The target was a LITAF domain-containing protein from Secundilactobacillus pentosiphilus, possibly a single domain of it: MTETKEQQGCPYCHEPFKNLLVEPGIAEYITLTGNIYSLTTEIANFGFTNFPLSYCPCCGRKLGDHD

The starting binder was a nanobody (VHH) of 126 residues: QVQLQESGGGLVAAGGSLRLSCAASGNTSGIQLMGWYRQAPGKERELVASIFRGGLTDYADSVKGRFTISRDNAKNTVYLAMASLKPEDTAVYYCAAIQARYDGFTTYYRNEYDYWGQGTQVTVSS

The predicted pose of the binder on its target:
Amino acid sequence: MTETKEQQGCPYCHEPFKNLLVEPGIAEYITLTGNIYSLTTEIANFGFTNFPLSYCPCCGRKLGDHD
Amino acid sequence: QVQLQESGGGLVAAGGSLRLSCAASGNTSGIQLMGWYRQAPGKERELVASIFRGGLTDYADSVKGRFTISRDNAKNTVYLAMASLKPEDTAVYYCAAIQARYDGFTTYYRNEYDYWGQGTQVTVSS
Repeated sequence: MTETKEQQGCPYCHEPFKNLLVEPGIAEYITLTGNIYSLTTEIANFGFTNFPLSYCPCCGRKLGDHD
Repeated sequence: QVQLQESGGGLVAAGGSLRLSCAASGNTSGIQLMGWYRQAPGKERELVASIFRGGLTDYADSVKGRFTISRDNAKNTVYLAMASLKPEDTAVYYCAAIQARYDGFTTYYRNEYDYWGQGTQVTVSS
């Protein structure tokens, strides 16, 4: 499926991955490690979470699926 | 498997400065949290500072304003700049890392590090 113009330019799901959330002590962004995209949430004094993504939550681009 | 190698420890006079380095090697993909811990004789190991892949930092209250943690993600290396050193900072300093898994929703806690270095001695003379 061909990506739309908005999907091709989405800053949240392309490197360098613009932060989805920035608050004191919390950062949330999409990471790419190997061929796996994840939503990563970093929380000061606690730890972090990873949640694998198949689609960008911002633009709907299918992640990791190309020719 | 990840191997962590510390360097930069030594003997320094009170009020002095040191810069510790820790390089990760091996299968370093997915190293998300790196940090420094220290252990003085007769005491439990304690967090000094940690830094996430995204740049958020945590510091122990005892080192805030004196120590700075930083990270070079391209080199998989973490640094600890230590200034205004006190005799109480004397300890073995350990590098530690958490490697994330990407096969499901997972929570990683800051005190549950997967990998540890061998430690480097820092001695601050009065």

The site consisted mainly of target strands, with a loop at Ala44 and Asn45. The nanobody's CDR3 paired with the backbone of target Phe46, Phe48 and Asn50, CDR2 lay against target Glu42 through Asn45, and all three CDRs touched target Phe48. Numbering is sequential along each chain and follows no antibody scheme. All structures and binding outcomes here were computed, and none was measured. Each design was made from, and compared with, the best one so far, called the incumbent.

The first design, F52L in CDR2, was a poorer predicted binder than the starting nanobody. Binder Phe52 had rested against target Glu42, Ile43, Gly47 and Phe48, whereas the leucine variant could not be placed reliably. Leucine is hydrophobic too, but it may have been too small to cover the surface beneath the ring.

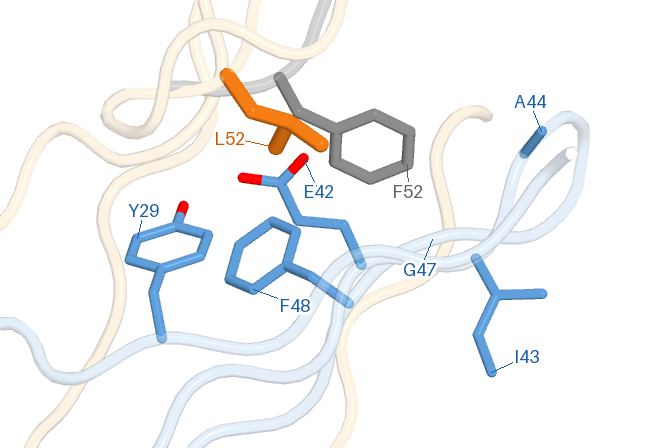
F52L beside target Glu42, Ile43, Gly47 and Phe48, with the old side chain in gray, the new one in orange and target residues in blue. These views use one predicted model apiece and draw its polar contacts as dashes; the text follows the consensus of the predictions, so the two can differ.

With G54N, also in CDR2, predicted affinity increased. Binder Gly54 had hydrogen-bonded through its backbone to target Tyr29 and Glu42. Asparagine kept those bonds and added packing against target Ala27 and Tyr29. Next door, binder Arg53 gained contact with target Thr31 and a hydrogen bond to the backbone of Leu32. The new side chain probably filled unused space and helped seat the loop. This design became the incumbent.

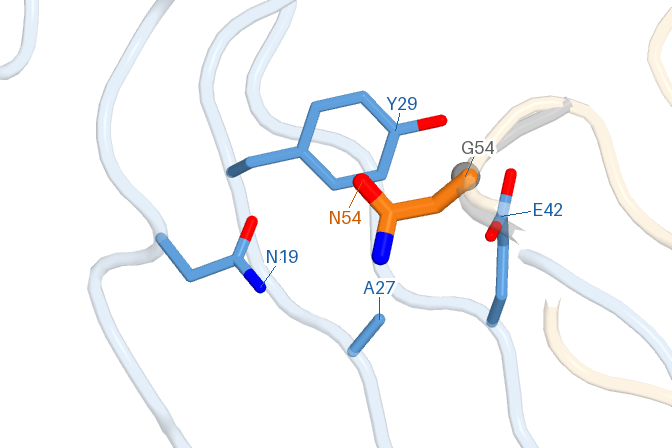
G54N with target Asn19, Ala27, Tyr29 and Glu42.

The CDR1 substitution Q32H outperformed the incumbent in silico. In the G54N design, binder Gln32 had touched target Phe48 and hydrogen-bonded to Asn50. Histidine stayed on Phe48 and bonded to target Glu42 instead, while binder Asn54 lost its contact with target Ala27. An imidazole can lie against an aromatic ring while donating a hydrogen bond to a carboxylate, which may be why it suited this spot. Q32H was carried forward with G54N.

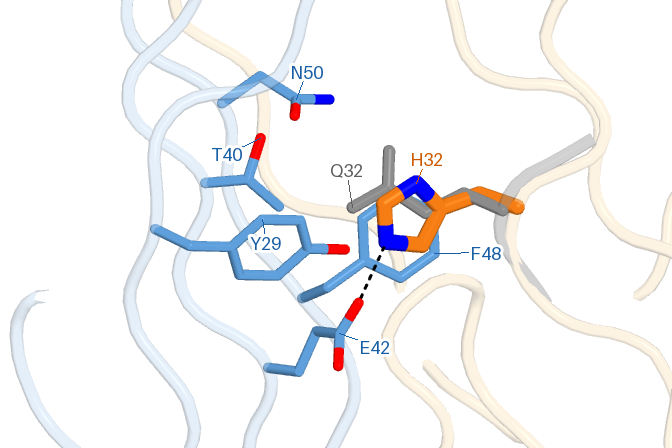
Q32H with target Glu42, Phe48 and Asn50.

T107M in CDR3 was far inferior by the score. Binder Thr107 had lain against target Phe46 and Thr49, between residues that paired with the target backbone. With methionine, no dependable binding geometry emerged, so the cause remained unclear.

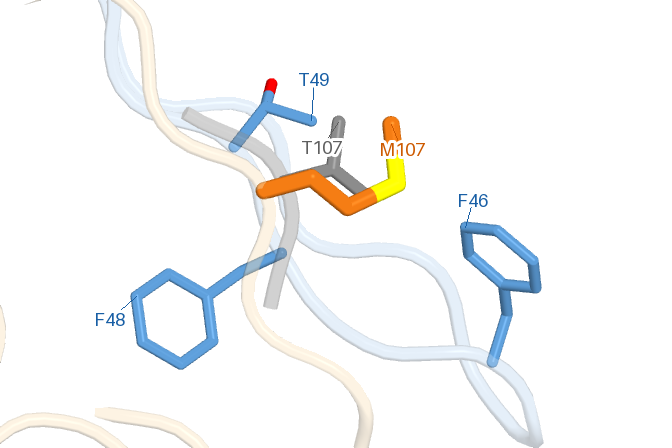
T107M with target Phe46, Phe48 and Thr49.

The next design combined R53L, D58T, Y102D and Y108H, and predicted affinity decreased. Leucine could not reproduce the hydrogen bonds from binder Arg53 to target Thr33 and the Leu32 backbone. Binder Thr58 only grazed target Ala44, where aspartate had packed and also bonded to the Asn45 backbone. Binder Asp102 gave up the tyrosine's contacts with target Thr33, Ser38 and Asn50 and scarcely reached Ile36. Binder His108 preserved both packing and backbone pairing with target Phe48. The thinner interface plausibly explained the decline, though no single substitution could be blamed.

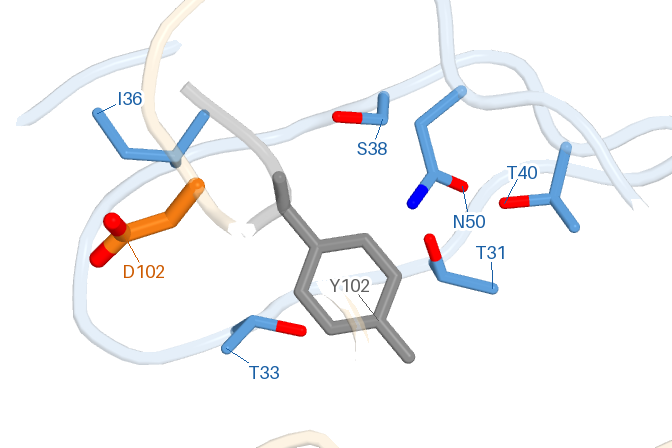
Y102D with target Thr33, Ile36, Ser38 and Asn50.

Together, F52L, D58A, I98M and Y108H had a strongly negative predicted effect. In the incumbent, binder Phe52, Ile98 and Tyr108 all touched target Phe48, and binder Asp58 held the nearby target loop. The variant had no trustworthy placement. F52L had already been unfavorable alone, and changing other neighbors of Phe48 may have compounded the loss.

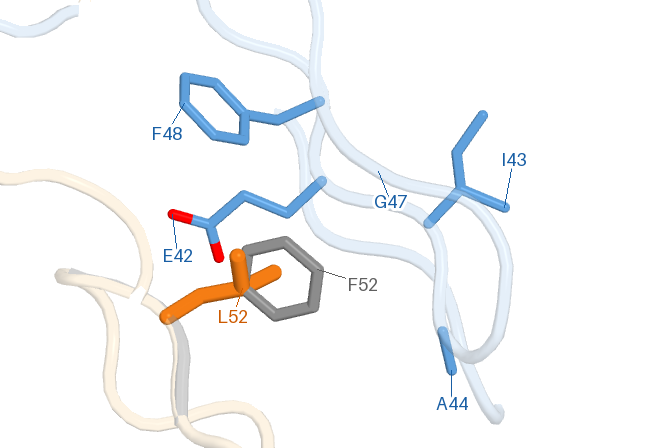
F52L, with the variant laid onto the earlier design's pose, near target Glu42, Ile43, Gly47 and Phe48.

A design carrying G30T, H32D, Y102L and Y108L was a much poorer predicted binder. Binder Gly30 had only brushed target Thr33, but binder His32 had bonded to target Glu42, and the tyrosines had covered target Thr33, Ser38, Phe48 and Asn50. The new complex was too uncertain to read contacts from. An aspartate close to Glu42 could have been repelled, and the leucines offered less flat surface, but these effects were not separated.

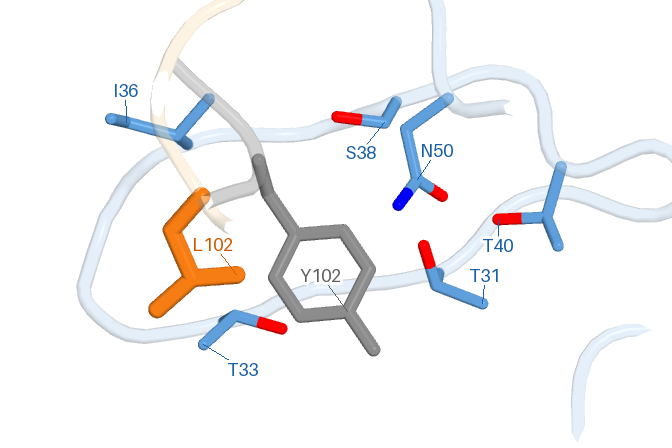
Y102L with target Thr33, Ser38 and Asn50.

T107V underperformed the incumbent in silico. Valine has nearly the shape of threonine and kept the contacts with target Phe46 and Thr49, although binder Tyr102 no longer packed against target Ser38. Matching the shape was evidently not enough, and a polar group may have been preferred here.

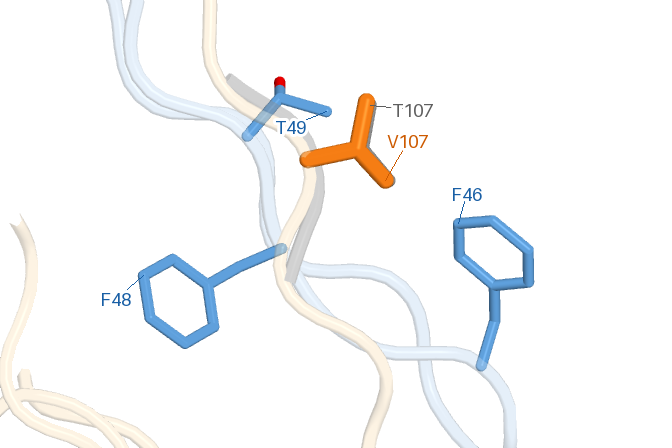
T107V with target Phe46, Phe48 and Thr49.

Predicted affinity decreased sharply with F52Y. Like phenylalanine, binder Tyr52 touched target Glu42, Gly47 and Phe48, but it exchanged packing on Ile43 for hydrogen bonds to the backbones of Ile43 and Gly47. Elsewhere, binder Leu56 lost target Ile26, and binder Tyr102 shifted from target Ser38 and Asn50 toward Ile36 and a bond with Thr33. Accommodating the hydroxyl in this background may have displaced the binder enough to outweigh the new bonds.

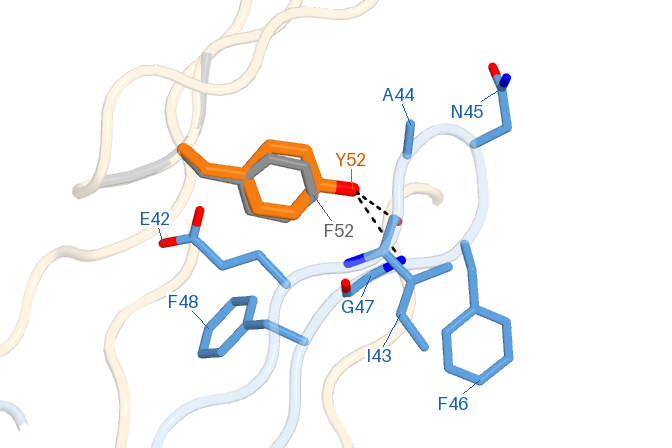
F52Y with target Glu42, Ile43, Gly47 and Phe48.

T107R left predicted affinity essentially unchanged, and the incumbent stayed. Arginine retained the contact with target Thr49 but not Phe46, while binder Thr106 gained a hydrogen bond to target Asn50, perhaps in compensation. Since a long side chain was tolerated, size alone could not explain the methionine result. A preference for polarity fitted threonine, methionine, valine and arginine alike.

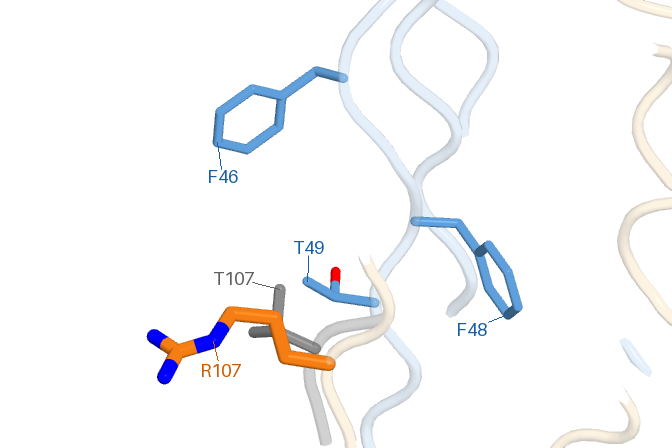
T107R with target Phe46, Phe48 and Thr49.

The design with A100V in CDR3 was inferior by the score. Binder Ala100 had touched target Phe48, and valine reached Asn50 as well. Binder His32 gained target Thr40, and binder Tyr102 traded packing on target Ser38 for Ile36 and a bond to Thr33. Meanwhile, binder Leu56 lost target Ile26 and Ile43. The extra bulk may have acted as a wedge that loosened CDR2.

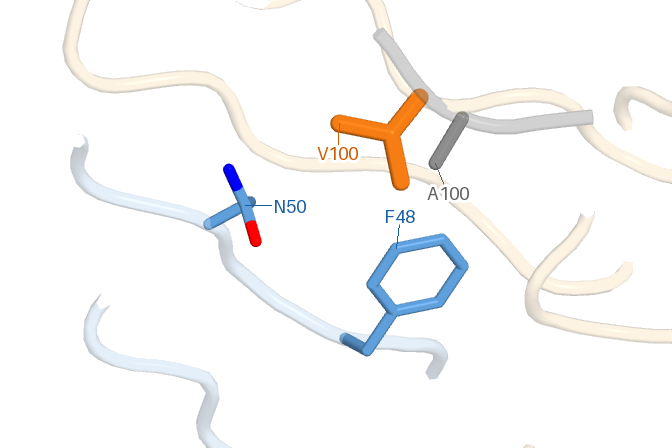
A100V with target Phe48 and Asn50.

For Y102H, the predicted effect was large and negative. Binder Tyr102 had spread across target Thr33, Ser38 and Asn50. Histidine hydrogen-bonded to Thr33 and Ser38 and lay against Thr33 and Ile36, but did not reach Asn50. Binder Arg53 also lost its bonds to target Leu32 and Thr33, and binder Leu56 left target Ile43. The broader ring seemed more useful here than additional local polar contacts.

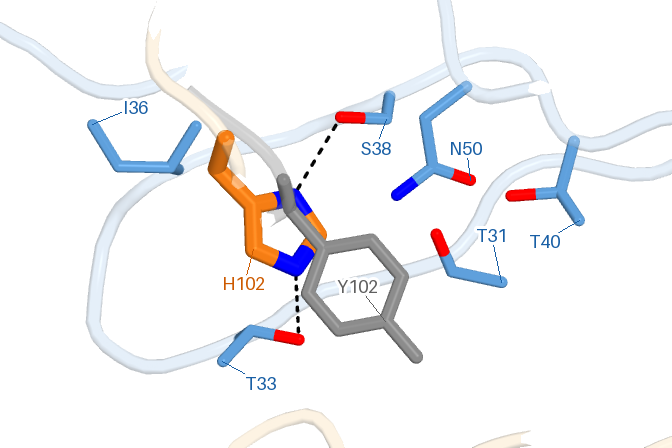
Y102H with target Thr33, Ile36, Ser38 and Asn50.

D58K in CDR2 underperformed by a wide margin in silico. Binder Asp58 had sat against target Ala44 and Asn45 and bonded to the Asn45 backbone. The lysine variant found no convincing position on the target. A long, flexible cation may have been a poor match for this loop, although there were no new contacts to confirm it.

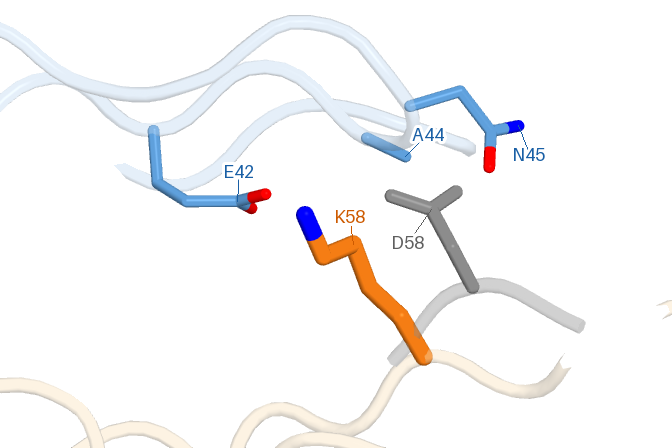
D58K with target Glu42, Ala44 and Asn45.

The CDR3 substitution D103W gave a far poorer predicted binder. Binder Asp103 had only skimmed target Ile36 and Pro52, and tryptophan made no lasting contact. Binder Asn54 and Leu56 gained target Ala27, but binder Arg53 lost its hold on target Thr31, Leu32 and Thr33. The cost was probably indirect, perhaps arising from a change in the shape of CDR3.

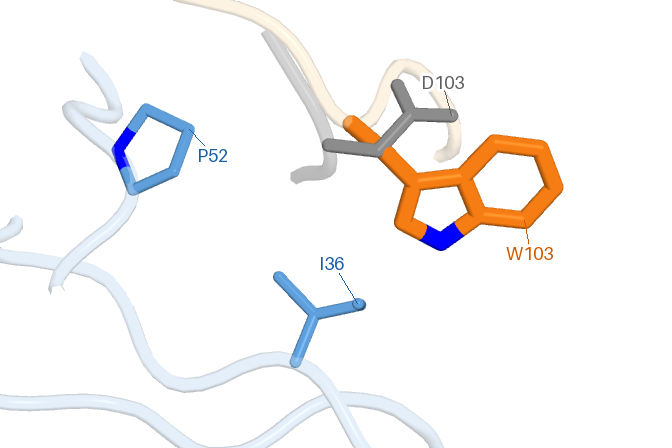
D103W with target Ile36 and Pro52.

When S29N, R53K, N54K and T106D were made together, predicted affinity decreased. Binder Lys53 lost the arginine's contacts with target Thr31 through Thr33 and came only faintly against Tyr29 and Glu42. Binder Lys54 gained a bond to the backbone of target Phe17 but lost the one to Tyr29. Binder Asn29 lacked even the serine's marginal contact, and binder Asp106 kept the backbone pairing with target Asn50. Losing the arginine's bonds was a plausible cause, but it was not tested alone.

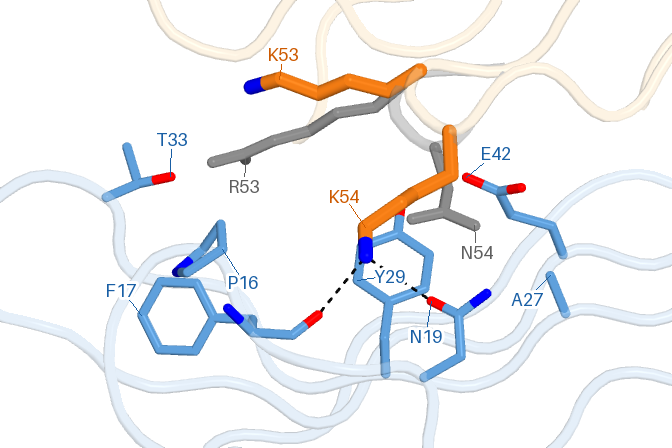
N54K and R53K with target Phe17, Asn19, Tyr29, Thr33 and Glu42.

The combination of F52Y, D58F, F105Y and R110N was superior by the score. Binder Tyr52 now packed against target Ala44 and hydrogen-bonded to the backbones of Ile43, Ala44 and Gly47. Binder Phe58 covered target Ala44 and Asn45 without the aspartate's hydrogen bond. Binder Asn110 bonded to the backbone of target Ala44, where arginine had bonded to that of Asn45, and stayed paired with Phe46. Binder Tyr105 remained on target Phe51, and the backbone of binder Arg101 gained a bond to target Asn50.

Because F52Y alone had been strongly unfavorable, its effect appeared to depend on its neighbors. A shorter residue at binder position 110 and a ring at 58 may have let the target loop settle around the hydroxyl. The credit belonged to the set, and all four substitutions entered the incumbent.

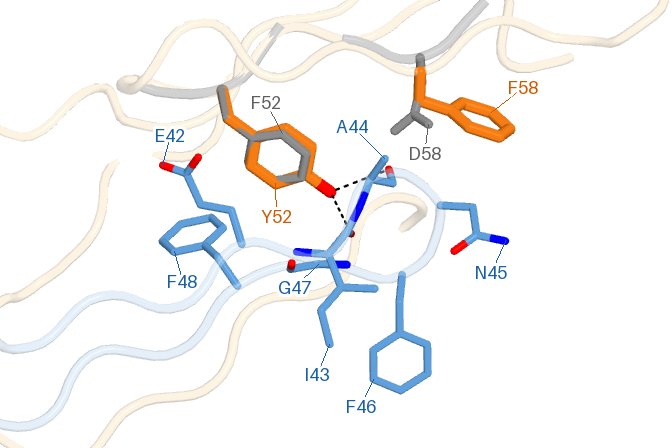
F52Y and D58F with target Ile43, Ala44, Asn45 and Gly47.

N54F had a strongly negative predicted effect. Binder Asn54 had leaned on target Tyr29 while its backbone bonded to Tyr29 and Glu42, and the phenylalanine variant could not be positioned with confidence. A space that accepted asparagine may have been too tight or too polar for a phenyl ring.

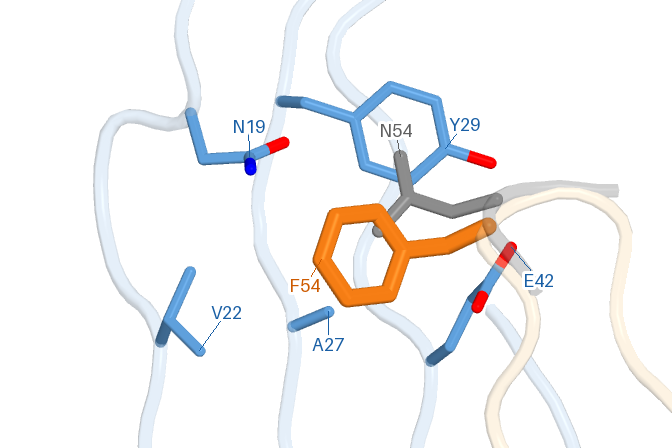
N54F with target Asn19, Ala27, Tyr29 and Glu42.

A design with H32R, L33P, A100T and Y108R greatly underperformed the incumbent in silico. Each replaced residue had touched target Phe48, and no reliable complex was obtained afterward. Putting charges around that hydrophobic ring, or constraining CDR1 with proline, could each have contributed.

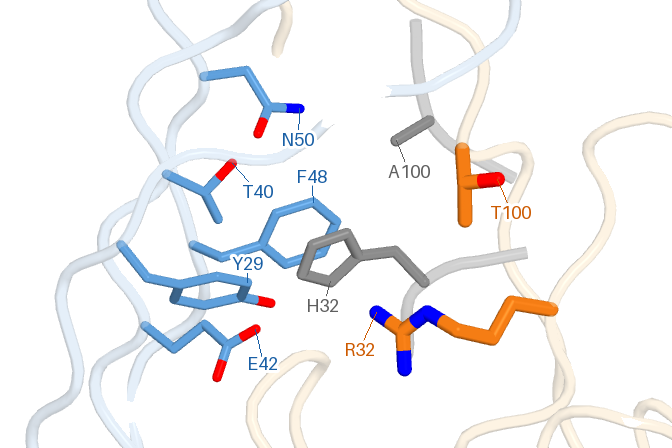
H32R and A100T, with the variant laid onto the earlier design's pose, near target Glu42, Phe48 and Asn50.

N110Q made a poorer predicted binder. Glutamine kept the pairing with target Phe46 but bonded to Asn45 instead of the Ala44 backbone. Binder Tyr52 and Phe58 also lost their contacts with target Ala44, though Tyr52 gained packing on Ile43. A single extra methylene apparently disturbed the shared fit around the loop.

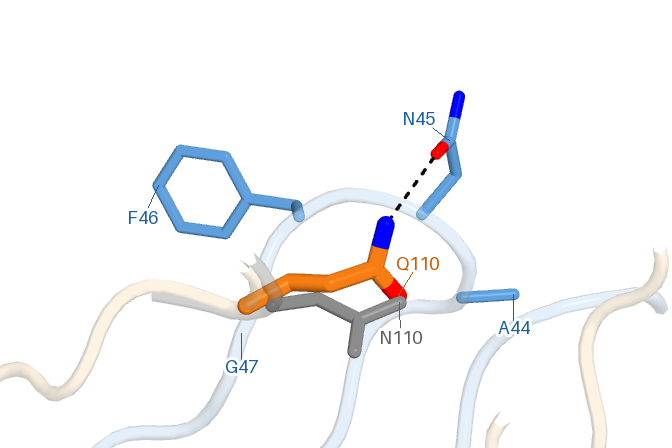
N110Q with target Ala44, Asn45 and Phe46.

The best design overall carried Q32H, F52Y, G54N, D58F, F105Y and R110N. It was a far better predicted binder than the starting nanobody, and its interface was modelled with moderate confidence.

Its sequence was: QVQLQESGGGLVAAGGSLRLSCAASGNTSGIHLMGWYRQAPGKERELVASIYRNGLTFYADSVKGRFTISRDNAKNTVYLAMASLKPEDTAVYYCAAIQARYDGYTTYYNNEYDYWGQGTQVTVSS

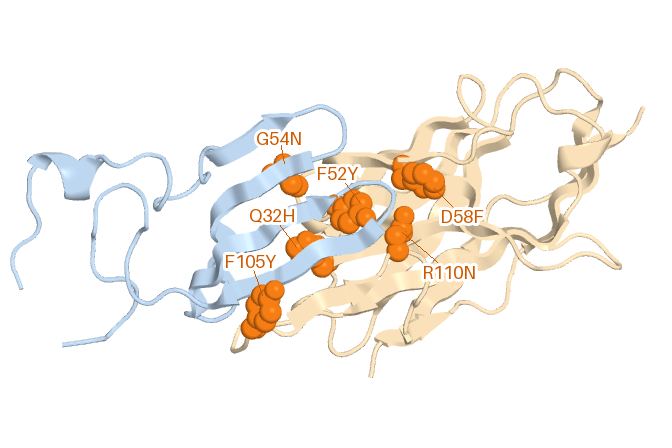
The whole final complex, with the target in pale blue, the binder in pale orange and the side chains that differ from the start as orange spheres.

Taken together, the predictions favored a binder that paired with the backbone of target Phe46, Phe48 and Asn50 through CDR3 positions 110, 108 and 106, and enclosed target Phe48 with binder His32, Leu33, Tyr52, Ile98, Ala100 and Tyr108. Within that group, they preferred a small residue at 100, an aromatic ring at 52 and a histidine at 32 able to bond to target Glu42. At the target's Ala44 loop, they favored binder Tyr52, Phe58 and Asn110 as a set, introduced along with Tyr105. Toward the edges, they favored binder Asn54 against target Tyr29, binder Arg53 bonded to target Leu32 and Thr33, the full tyrosine ring at binder 102 and a polar residue at 107.

The binder changes to avoid, by these predictions, were leucine or an unaccompanied tyrosine at 52, bulky aromatics at 54 or 103, lysine at 58, histidine at 102, hydrophobic residues at 107, and even modest enlargement of Ala100 or Asn110. New local contacts often came with losses elsewhere, so the fit of the whole interface was a better guide than any one added bond.